# Designing a minibinder for a bacterial transcriptional repressor

The target is a bacterial transcriptional repressor, or possibly one domain of it.

Target sequence: MTENIATSQLDPADLLRQAGLRVTAGRVAVIKHLQSNPHTNADNLLIHVRQEIGAMSRQAMYDALHALADAGVVRVAQLDQRSVLYEINHGDNHHHLVCRSCGQIEDVPCAIGHAPCLEPVIDHGFLVDEAEVIYRGTCASCLAAAK

Starting binder sequence: SKKEEKEIVEKYLKQFEALKAAKYKEYKKRKAKIEAALKRVKKELGDSAEGKKRRAEIKKIRKRAKNKFNIWVMNLKLKMSQYAEKEIAEVRAQ

Predicted complex (target, then binder):
């Protein structure tokens, strides 16, 4: 009696090839870490990537993140003014729940299959390439603590 | 059992195709706007330095949009396969 359903994430090398990027150890390590640890800042990411592949300069990390973001493999979330967080781009629109009390961040799946109102009624001449929805509120843990 | 398993696969394949078609429609709309922007810059600025720079910026948006759609499809296909395998395993356990 085994409940081992193979945990299945896209292969980092396949993501890189789909995006037209060379497969390098640094880019693979970044993707692997973000697949399991969304909403990671660059400093923490560098620590964990170094643990996996040994050496990586800070500049090489930022170069990898820029290439991945430019290609749409990774996206950048600025959920407050002080934090730049990175996550894998699953190709959907950018959705988060953020707790006002403790800062807990949760990903929100699209409930309808497309988010209404992500197309601006007036675009002011922008060529819009990304939309982000942030829901702010109080998480279950903070609600329970307020009893 | 084999008939039930085939029906499960067909169910998730049908759902995959429906979701993909809806997403592709969204992608096509975005692609059309991107291509219109490229065409306008080419018409208005030609091969000037500013025209080349603006088209390069729009081409990055085009590449990102295409990659986002393709990655979304890859993830959907993987998820539908997982759902089908789980349901088949449940049928086999009966």
């Amino acid at each position: 009696m085994t409940e081992n359903i193979a945990t299945s994430q896209l292969d980092p090398a396949d993501l890189l090839r789909q995006a037209g990027l060379r497969v390098t150890a640094g880019r693979v390590a970044v993707i692997k870490h973000l697949q399991s640890n969304p909403h990671t800042n660059a400093d923490n990411l560098l620590i964990h990537v170094r643990q996996e592949i040994g050496a990586m300069s800070r500049q090489a990390m930022y170069d990898a993140l820029h290439a991945l973001a430019d290609a749409g493999v990774v996206r950048v979330a600025q959920l407050d003014q002080r934090s730049v967080l990175y996550e894998i781009n699953h190709g959907d629109n950018h959705h988060h729940l953020v707790c006002r009390s403790c800062g807990q961040i949760e990903d929100v799946p699209c409930a309808i299959g497309h988010a209404p109102c992500l197309e601006p009624v007036i675009d002011h001449g922008f060529l819009v390439d990304e939309a982000e929805v942030i829901y702010r509120g109080t998480c279950a843990s903070c609600l329970a603590a307020a009893k | 059992s084999k008939k039930e398993e085939k029906e499960i696969v067909e169910k998730y394949l049908k759902q995959f195709e429906a979701l993909k078609a809806a997403k592709y429609k969204e992608y096509k709309k975005r692609k059309a706007k991107i291509e219109a922007a490229l065409k306008r810059v080419k018409k208005e600025l030609g091969d000037s330095a500013e025209g080349k720079k603006r088209r390069a910026e729009i081409k990055k948006i085009r590449k990102r949009a295409k990659n986002k759609f393709n990655i979304w499809v890859m993830n959907l296909k993987l998820k539908m396969s997982q759902y089908a395998e789980k349901e088949i395993a449940e049928v086999r356990a009966q």

Every structure and outcome here is a computed prediction, and none is a laboratory measurement.

## Variant 1

Binder Lys33, in helix 1, forms a salt bridge with target Glu119, while Lys63, in helix 2, grazes target Ala19 and Gly20. What follows from changing lysine 33 to phenylalanine and lysine 63 to isoleucine?

Prediction: Affinity is expected to stay about the same, so the starting design remains the running best. Phe33 packs against target Leu127, Ile63 makes no lasting contact, and binder Arg30 gains packing and a backbone hydrogen bond at target Asp129. These additions may offset the lost salt bridge.

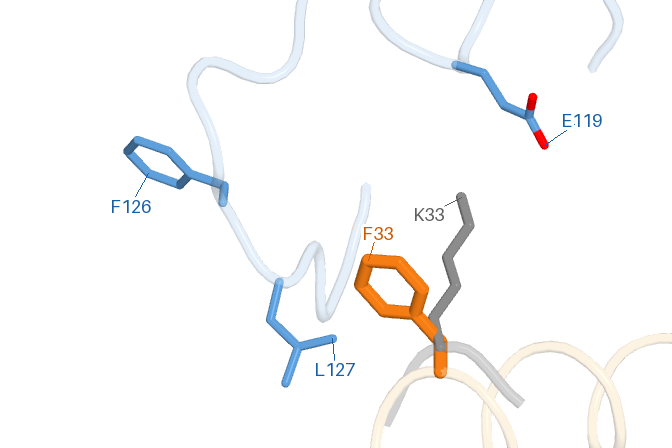
Lysine 33 to phenylalanine near target Glu119, Phe126 and Leu127, with the old side chain gray, the new one orange and target residues blue. Throughout, dashed lines are the polar contacts of just the one model drawn; the text follows the consensus of the predictions, so the two can differ.

## Variant 2

Binder Lys23, in helix 1, brushes target Gly91 and Asp92. Met74, in helix 2, rests against target Leu10, Asp14 and Gln18. How does the binder fare with lysine 23 to threonine and methionine 74 to glutamine?

Prediction: The result is a large predicted loss, and the edits are dropped. The binder cannot be placed with confidence. Neither edit is isolated, but putting a polar amide where methionine covers a target leucine seems the likelier cause.

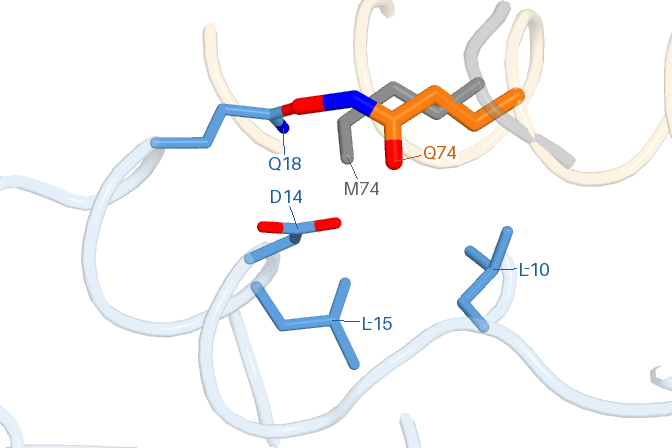
Methionine 74 to glutamine, with target Leu10, Asp14, Leu15 and Gln18.

## Variant 3

Binder Glu26 has no stable contact. Arg64 lies against target Ala71 and Gly72 and pairs with Asp129, while Leu78 covers target Ser8, Gln9 and Leu10. What do glutamate 26 to asparagine, arginine 64 to histidine and leucine 78 to glutamine do together?

Prediction: They are expected to reduce affinity and are not kept. Asn26 hydrogen bonds to target His114, His64 to the target's Ala69 backbone, and Gln78 to its Gln9 backbone. However, the Arg64 salt bridge disappears, as do binder Ile58's packing on target Leu127 and binder Lys68's hydrogen bond to target Asp129. The new bonds apparently cannot repay a looser hold on this loop.

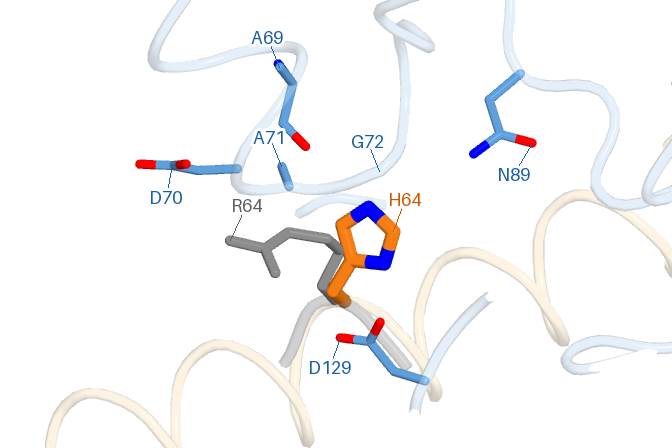
Arginine 64 to histidine, with target Ala69, Asp70, Ala71, Gly72, Asn89 and Asp129.

## Variant 4

Binder Arg30 hydrogen bonds to the backbone of target Val128. Lys68 touches target Asn89 and Gly91, bonds to the Asp129 backbone and forms a salt bridge with Glu130. What comes of arginine 30 to glutamine and lysine 68 to arginine?

Prediction: Little change is predicted, and the running best stands. Gln30 only skims the target, while Arg68 keeps lysine's contacts except the salt bridge. Binder Gln82 gains a hydrogen bond to the backbone of target Thr7. Neither lost polar interaction appears essential here.

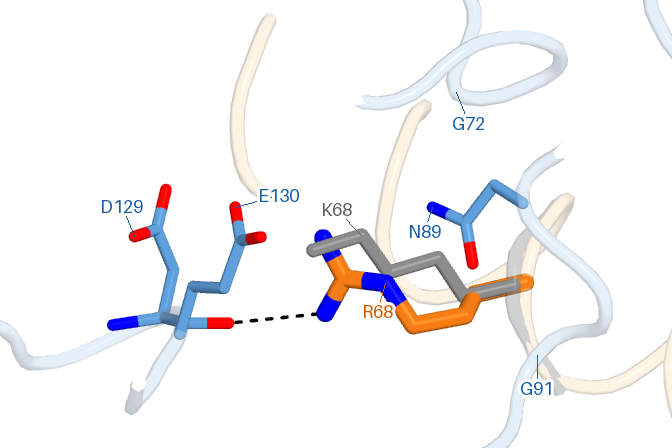
Lysine 68 to arginine, with target Gly72, Asn89, Gly91, Asp129 and Glu130.

## Variant 5

Along binder helix 2, Lys68 reaches target Asn89, Gly91, Asp129 and Glu130, Asn75 touches target Leu10, and Leu78 covers target Ser8 to Leu10. What is the effect of lysine 68 to arginine, asparagine 75 to lysine and leucine 78 to proline?

Prediction: This combination gives a predicted loss and is set aside. Arg68 forms salt bridges with target Asp129 and Glu130, but Lys75 moves from target Leu10 to His90, and Pro78 loses hold of the target. Since variant 4 tolerates Arg68, suspicion falls on the other edits, especially proline, which tends to disrupt helices.

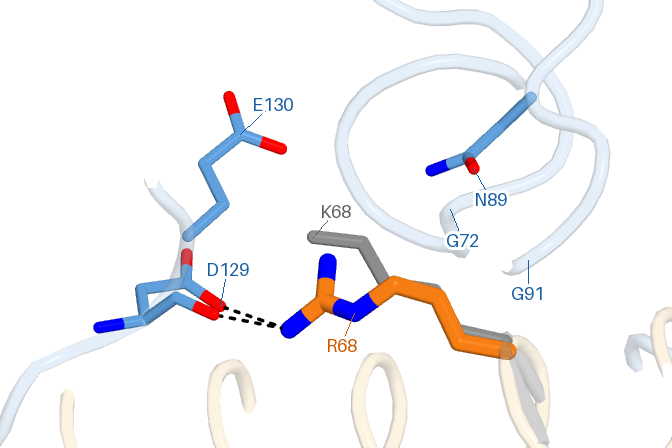
Lysine 68 to arginine, beside target Gly72, Asn89, Gly91, Asp129 and Glu130.

## Variant 6

Binder Ile71 sits among target Leu15, Val73 and His90. Farther along helix 2, Gln82 lightly touches target Ala6 and Ser8. Where do isoleucine 71 to glutamine and glutamine 82 to histidine lead?

Prediction: They are expected to reduce affinity sharply, and both are discarded. No reliable binding arrangement emerges. A polar amide probably suits the largely nonpolar patch around Ile71 poorly, although the edit at 82 may contribute.

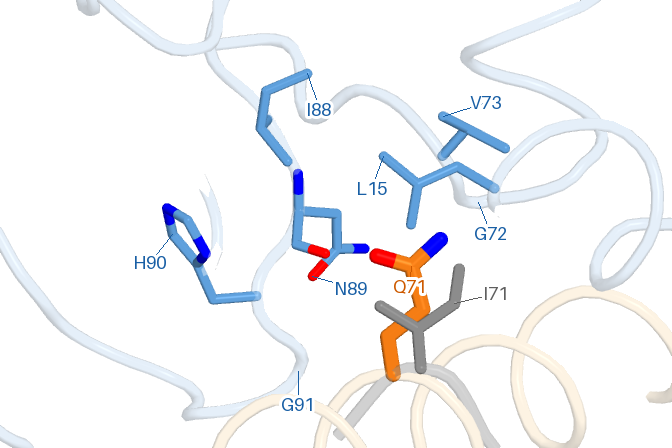
Isoleucine 71 to glutamine, with target Leu15, Gly72, Val73, Ile88, Asn89, His90 and Gly91.

## Variant 7

Binder Lys63 grazes target Ala19 and Gly20, and Trp72 lies against target Gly91. What follows from lysine 63 to threonine and tryptophan 72 to tyrosine?

Prediction: The pair is expected to enhance affinity and becomes the running best. Tyr72 touches target Asp92 as well as Gly91, while Thr63 just brushes target Ala71. Binder Arg64 adds a salt bridge with target Asp70, and binder Asn75 bonds to the backbone of target His90. The smaller side chains may let helix 2 settle better, but their contributions cannot be separated.

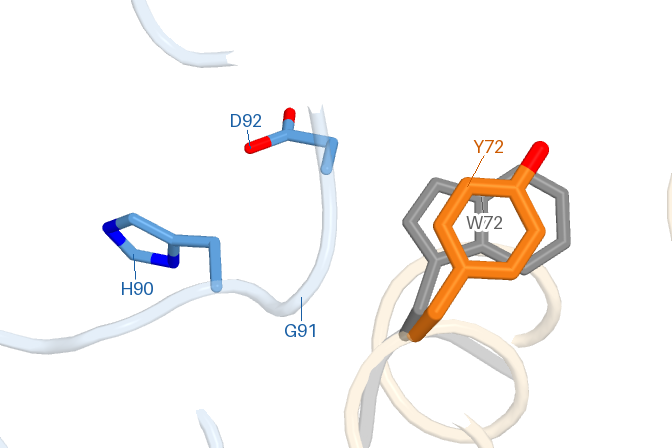
Tryptophan 72 to tyrosine, with target His90, Gly91 and Asp92.

## Variant 8

Binder Leu13, in helix 1, makes no persistent target contact, while Glu85, late in helix 2, touches target Ile5. How do leucine 13 to alanine and glutamate 85 to arginine affect the design?

Prediction: Predicted affinity is essentially unchanged, and variant 7 remains the running best. Neither new residue engages the target, and binder Lys33 loses its salt bridge with target Glu119. That bridge and the Ile5 contact both seem dispensable.

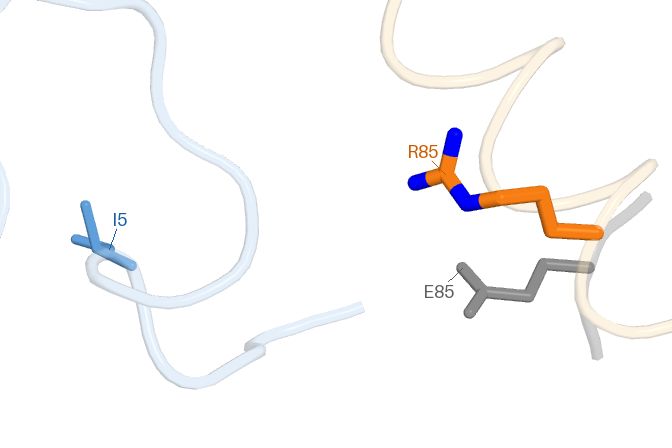
Glutamate 85 to arginine, with target Ile5.

## Variant 9

Binder Asn67 touches target Ala19 and Ala71 and hydrogen bonds to the latter's backbone. Lys77 has no regular target partner. What happens with asparagine 67 to phenylalanine and lysine 77 to phenylalanine?

Prediction: A large predicted loss follows, so neither edit is kept. Phe67 contacts target Gln18, Ala19, Gly72 and Val73 but cannot make asparagine's hydrogen bond, and Phe77 stays out of the interface. Binder Arg64, Lys68 and Ile71 lose contacts with target Asp70, Asp129 and Val73, respectively. The ring at 67 may wedge its neighbors away.

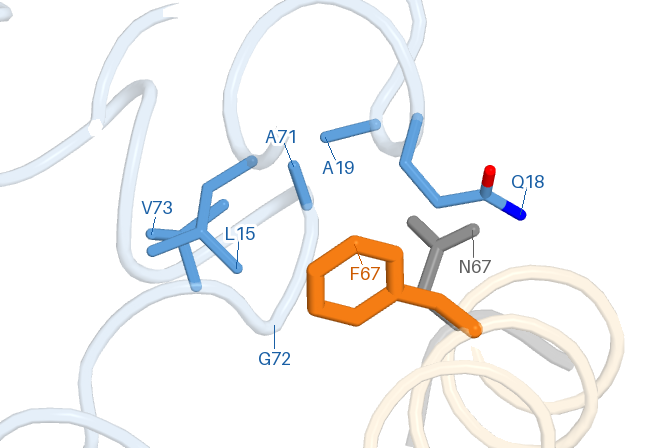
Asparagine 67 to phenylalanine, with target Leu15, Gln18, Ala19, Ala71, Gly72 and Val73.

## Variant 10

In the running best, binder Lys68 touches target Asn89 and bonds to the Asp129 backbone, while Tyr83 has no stable contact. What comes of lysine 68 to asparagine and tyrosine 83 to leucine?

Prediction: This is a predicted gain, and both edits enter the running best. Asn68 hydrogen bonds to target Asn89 and packs on Gly91, while Leu83 remains unengaged. Binder Lys23 and Arg30 gain bonds to the target backbone at Gly91 and Asp129, though some packing by binder residues 70 to 72 disappears. A short amide may fit this loop well, but an indirect effect of Leu83 is possible.

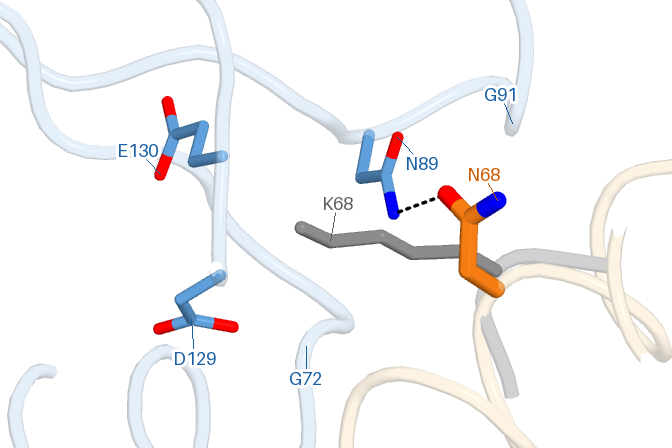
Lysine 68 to asparagine, with target Gly72, Asn89, Gly91, Asp129 and Glu130.

## Variant 11

In binder helix 2, Lys53 makes no lasting contact, while Lys60 packs against target Asp70 and forms a salt bridge with it. What do lysine 53 to arginine and lysine 60 to leucine do?

Prediction: Affinity is expected to hold roughly level, leaving variant 10 as the running best. Arg53 finds no partner, and Leu60 keeps the packing without the charge. The salt bridge may be worth little, as is common when water competes for charged groups.

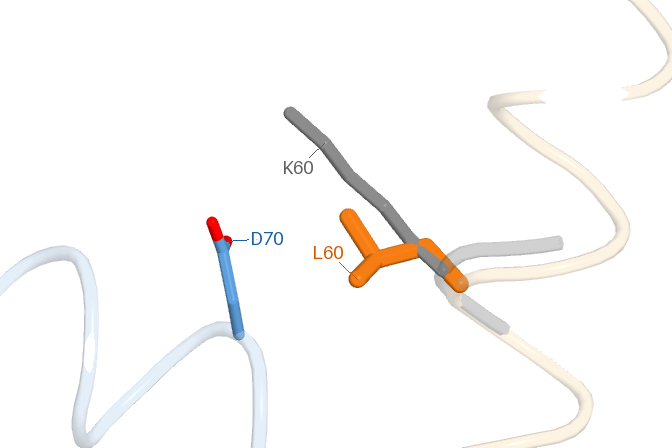
Lysine 60 to leucine, with target Asp70.

## Variant 12

Binder Lys23 bonds to the backbone of target Gly91. Asn75 touches target Leu10 and bonds to the His90 backbone, while Leu83 has no steady partner. How does the design respond to lysine 23 to arginine, asparagine 75 to aspartate and leucine 83 to glutamate?

Prediction: The edits are expected to reduce affinity and are dropped. Arg23 preserves its bond and Glu83 stays unengaged. Asp75 bonds to and packs on target His90 but leaves Leu10. As with lysine in variant 5, a charge at 75 may be unwelcome near this leucine, though neither variant isolates it.

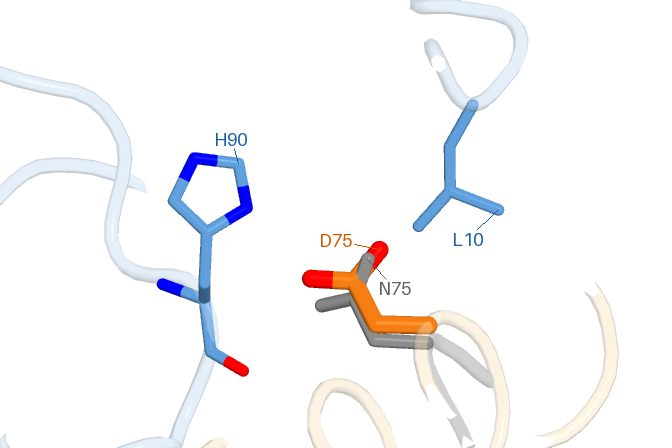
Asparagine 75 to aspartate, with target Leu10 and His90.

## Variant 13

Binder Lys60 pairs with target Asp70, Asn70 grazes target Gln18, and Asn75 contacts target Leu10 and His90. What is the effect of lysine 60 to leucine, asparagine 70 to histidine and asparagine 75 to phenylalanine?

Prediction: Together they give a predicted gain and form the new running best. Leu60 rests on target Asp70, His70 packs against target Gln18, and Phe75 spans target Leu10, Leu15, Ile88 and His90. Binder Ile71 and Tyr72 recover their contacts with target Val73 and Asp92. Leu60 makes little difference in variant 11, so fuller packing by the two rings is a plausible explanation, with neither isolated.

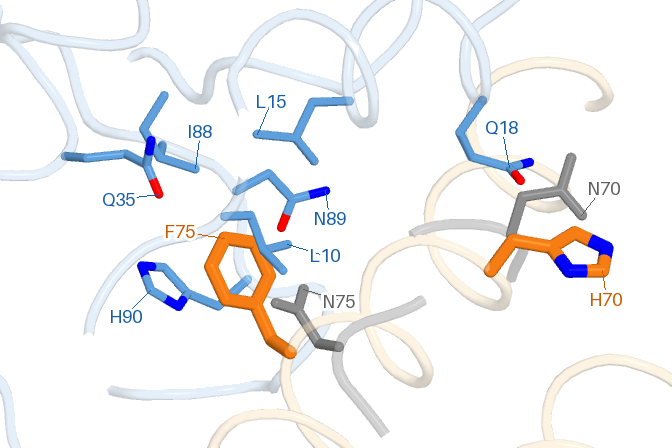
Asparagine 75 to phenylalanine and asparagine 70 to histidine, with target Leu10, Leu15, Gln18, Gln35, Ile88, Asn89 and His90.

## Variant 14

Binder Tyr72 touches target Gly91 and Asp92, Phe75 covers target Leu10, Leu15, Ile88 and His90, and Glu85 skims target Ile5 and Ala6. What follows from tyrosine 72 to phenylalanine, phenylalanine 75 to asparagine and glutamate 85 to alanine?

Prediction: No clear change is predicted, and variant 13 stays the running best. Phe72 keeps only target Gly91, Ala85 makes no steady contact, and binder Lys33 pairs again with target Glu119. Asn75 touches target Leu10 and restores the hydrogen bond to the His90 backbone. That bond may substitute for the ring's packing, which cautions against crediting Phe75 alone for the earlier predicted gain.

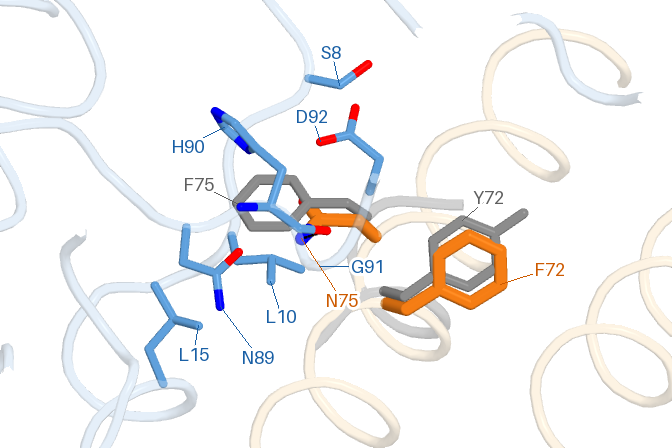
Phenylalanine 75 to asparagine and tyrosine 72 to phenylalanine, with target Ser8, Leu10, Leu15, Asn89, His90, Gly91 and Asp92.

## Variant 15

Binder Tyr72 lies on target Gly91 and Asp92, and Glu85 brushes target Ile5 and Ala6. What happens with tyrosine 72 to phenylalanine and glutamate 85 to asparagine?

Prediction: Expected affinity is about the same, so the running best is retained. Phe72 holds target Gly91 but not Asp92, and Asn85 has no lasting contact. The tyrosine hydroxyl appears to add little.

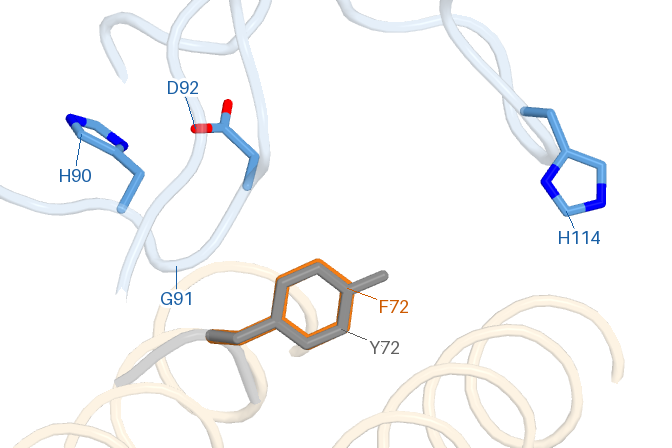
Tyrosine 72 to phenylalanine, with target His90, Gly91, Asp92 and His114.

## Variant 16

Binder Ile34, in helix 1, packs on target Leu127. Phe75 spans target Leu10, Leu15, Ile88 and His90, and Glu85 grazes target Ile5 and Ala6. Where do isoleucine 34 to phenylalanine, phenylalanine 75 to valine and glutamate 85 to methionine lead?

Prediction: The outcome is a predicted loss, and the edits are not kept. Phe34 still touches target Leu127 and Met85 is unengaged, but Val75 reaches only target His90. Binder Ile71 and Tyr72 lose target Val73 and Asp92. Valine offers neither phenylalanine's reach nor asparagine's hydrogen bond, which may explain the result, though Phe34 could share the blame.

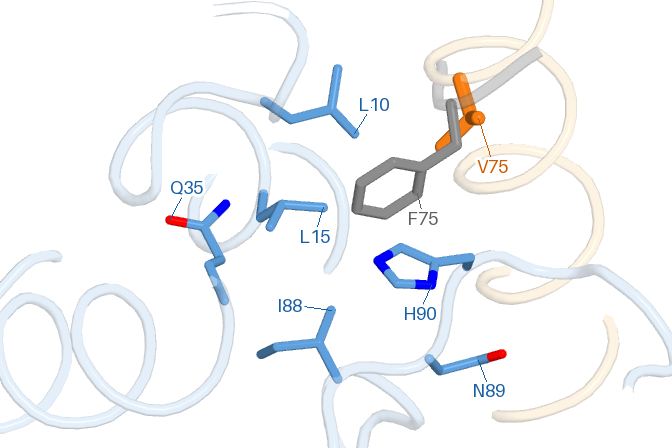
Phenylalanine 75 to valine, with target Leu10, Leu15, Gln35, Ile88, Asn89 and His90.

## Variant 17

Binder Asn68 bonds to target Asn89 and touches Gly91, while Ile71 nestles among target Leu15, Val73 and His90. How does the binder fare with asparagine 68 to threonine and isoleucine 71 to serine?

Prediction: These edits are expected to reduce affinity and are set aside. Thr68 preserves asparagine's contacts, but Ser71 only skims target Asn89 and His90. Binder Asn67 gains a bond to the backbone of target Ala19, while binder Lys23 loses its bond to target Gly91. Together with variant 6, this suggests that position 71 needs nonpolar bulk.

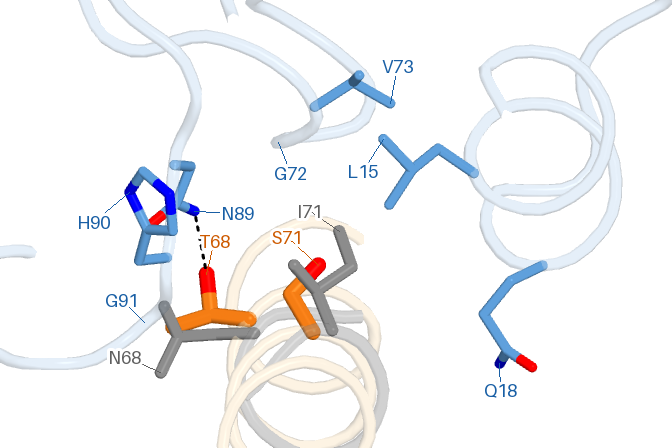
Isoleucine 71 to serine and asparagine 68 to threonine, with target Leu15, Gln18, Gly72, Val73, Asn89, His90 and Gly91.

## Variant 18

Binder Lys33 lightly touches target Glu119 and Leu127, Leu78 packs on target Gln9 and Leu10, and Ser81 has no stable partner. What comes of lysine 33 to leucine, leucine 78 to tyrosine and serine 81 to isoleucine?

Prediction: They bring a predicted loss and are discarded. Leu33 grazes target Leu127, Tyr78 keeps leucine's partners, and Ile81 remains unengaged. Binder helix 1 gains contacts with target Gly113 and His114, but binder Ile34, Arg64 and Tyr72 lose contacts with target Leu127, Asp129 and Asp92, respectively. The binder may shift, although the local contacts do not reveal why.

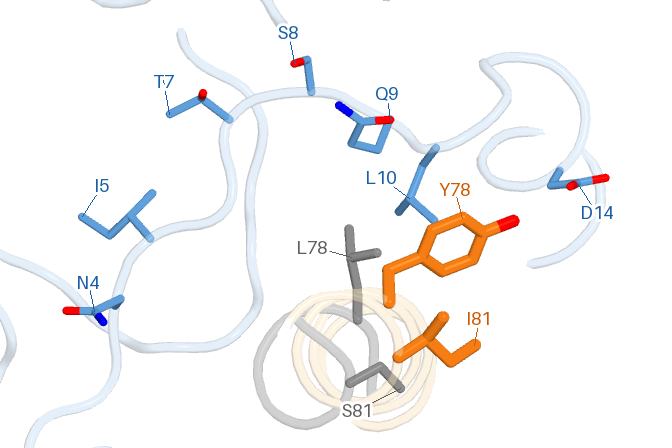
Leucine 78 to tyrosine and serine 81 to isoleucine, with target Asn4, Ile5, Thr7, Ser8, Gln9, Leu10 and Asp14.

## The final design

Variant 13 is the overall best, with a confidently modelled interface and a large predicted gain over the start. It carries binder Thr63 and Tyr72 from variant 7, Asn68 and Leu83 from variant 10, and its own Leu60, His70 and Phe75.

Final binder sequence: SKKEEKEIVEKYLKQFEALKAAKYKEYKKRKAKIEAALKRVKKELGDSAEGKKRRAEIKLIRTRAKNNFHIYVMFLKLKMSQLAEKEIAEVRAQ

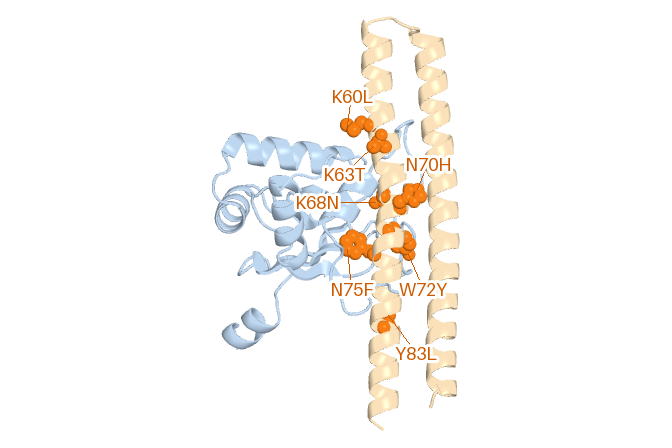
The whole final complex, with the target pale blue, the binder pale orange and side chains that differ from the start as orange spheres.

## What this target wants from a binder

Because the edits come in groups, preferences at single positions are inferences. The predictions favor a nonpolar face on binder helix 2, with Ile71, Met74 and Leu78 covering the target patch around Leu10, Leu15 and Val73. Position 75 accepts either a broad phenylalanine ring or a hydrogen-bonding asparagine. Position 72 suits tyrosine or phenylalanine against target Gly91, and histidine fits at 70 against target Gln18.

Beside this patch, the predictions favor small polar side chains: binder Asn67 bonds to the backbone of target Ala71, and Asn68 bonds to target Asn89. Binder Ile34, Ile58 and Ile61 surround target Leu127, while Arg64 supplies a positive charge for target Asp129. The salt bridges from binder positions 33 and 60 look optional, and position 85 is tolerant.

The predictions argue against polar replacements at binder positions 71 and 74, a bulky ring at 67, and charged residues or valine at 75. They also favor leaving Arg64 and Leu78 in place, since every variant that replaces either shows a predicted loss.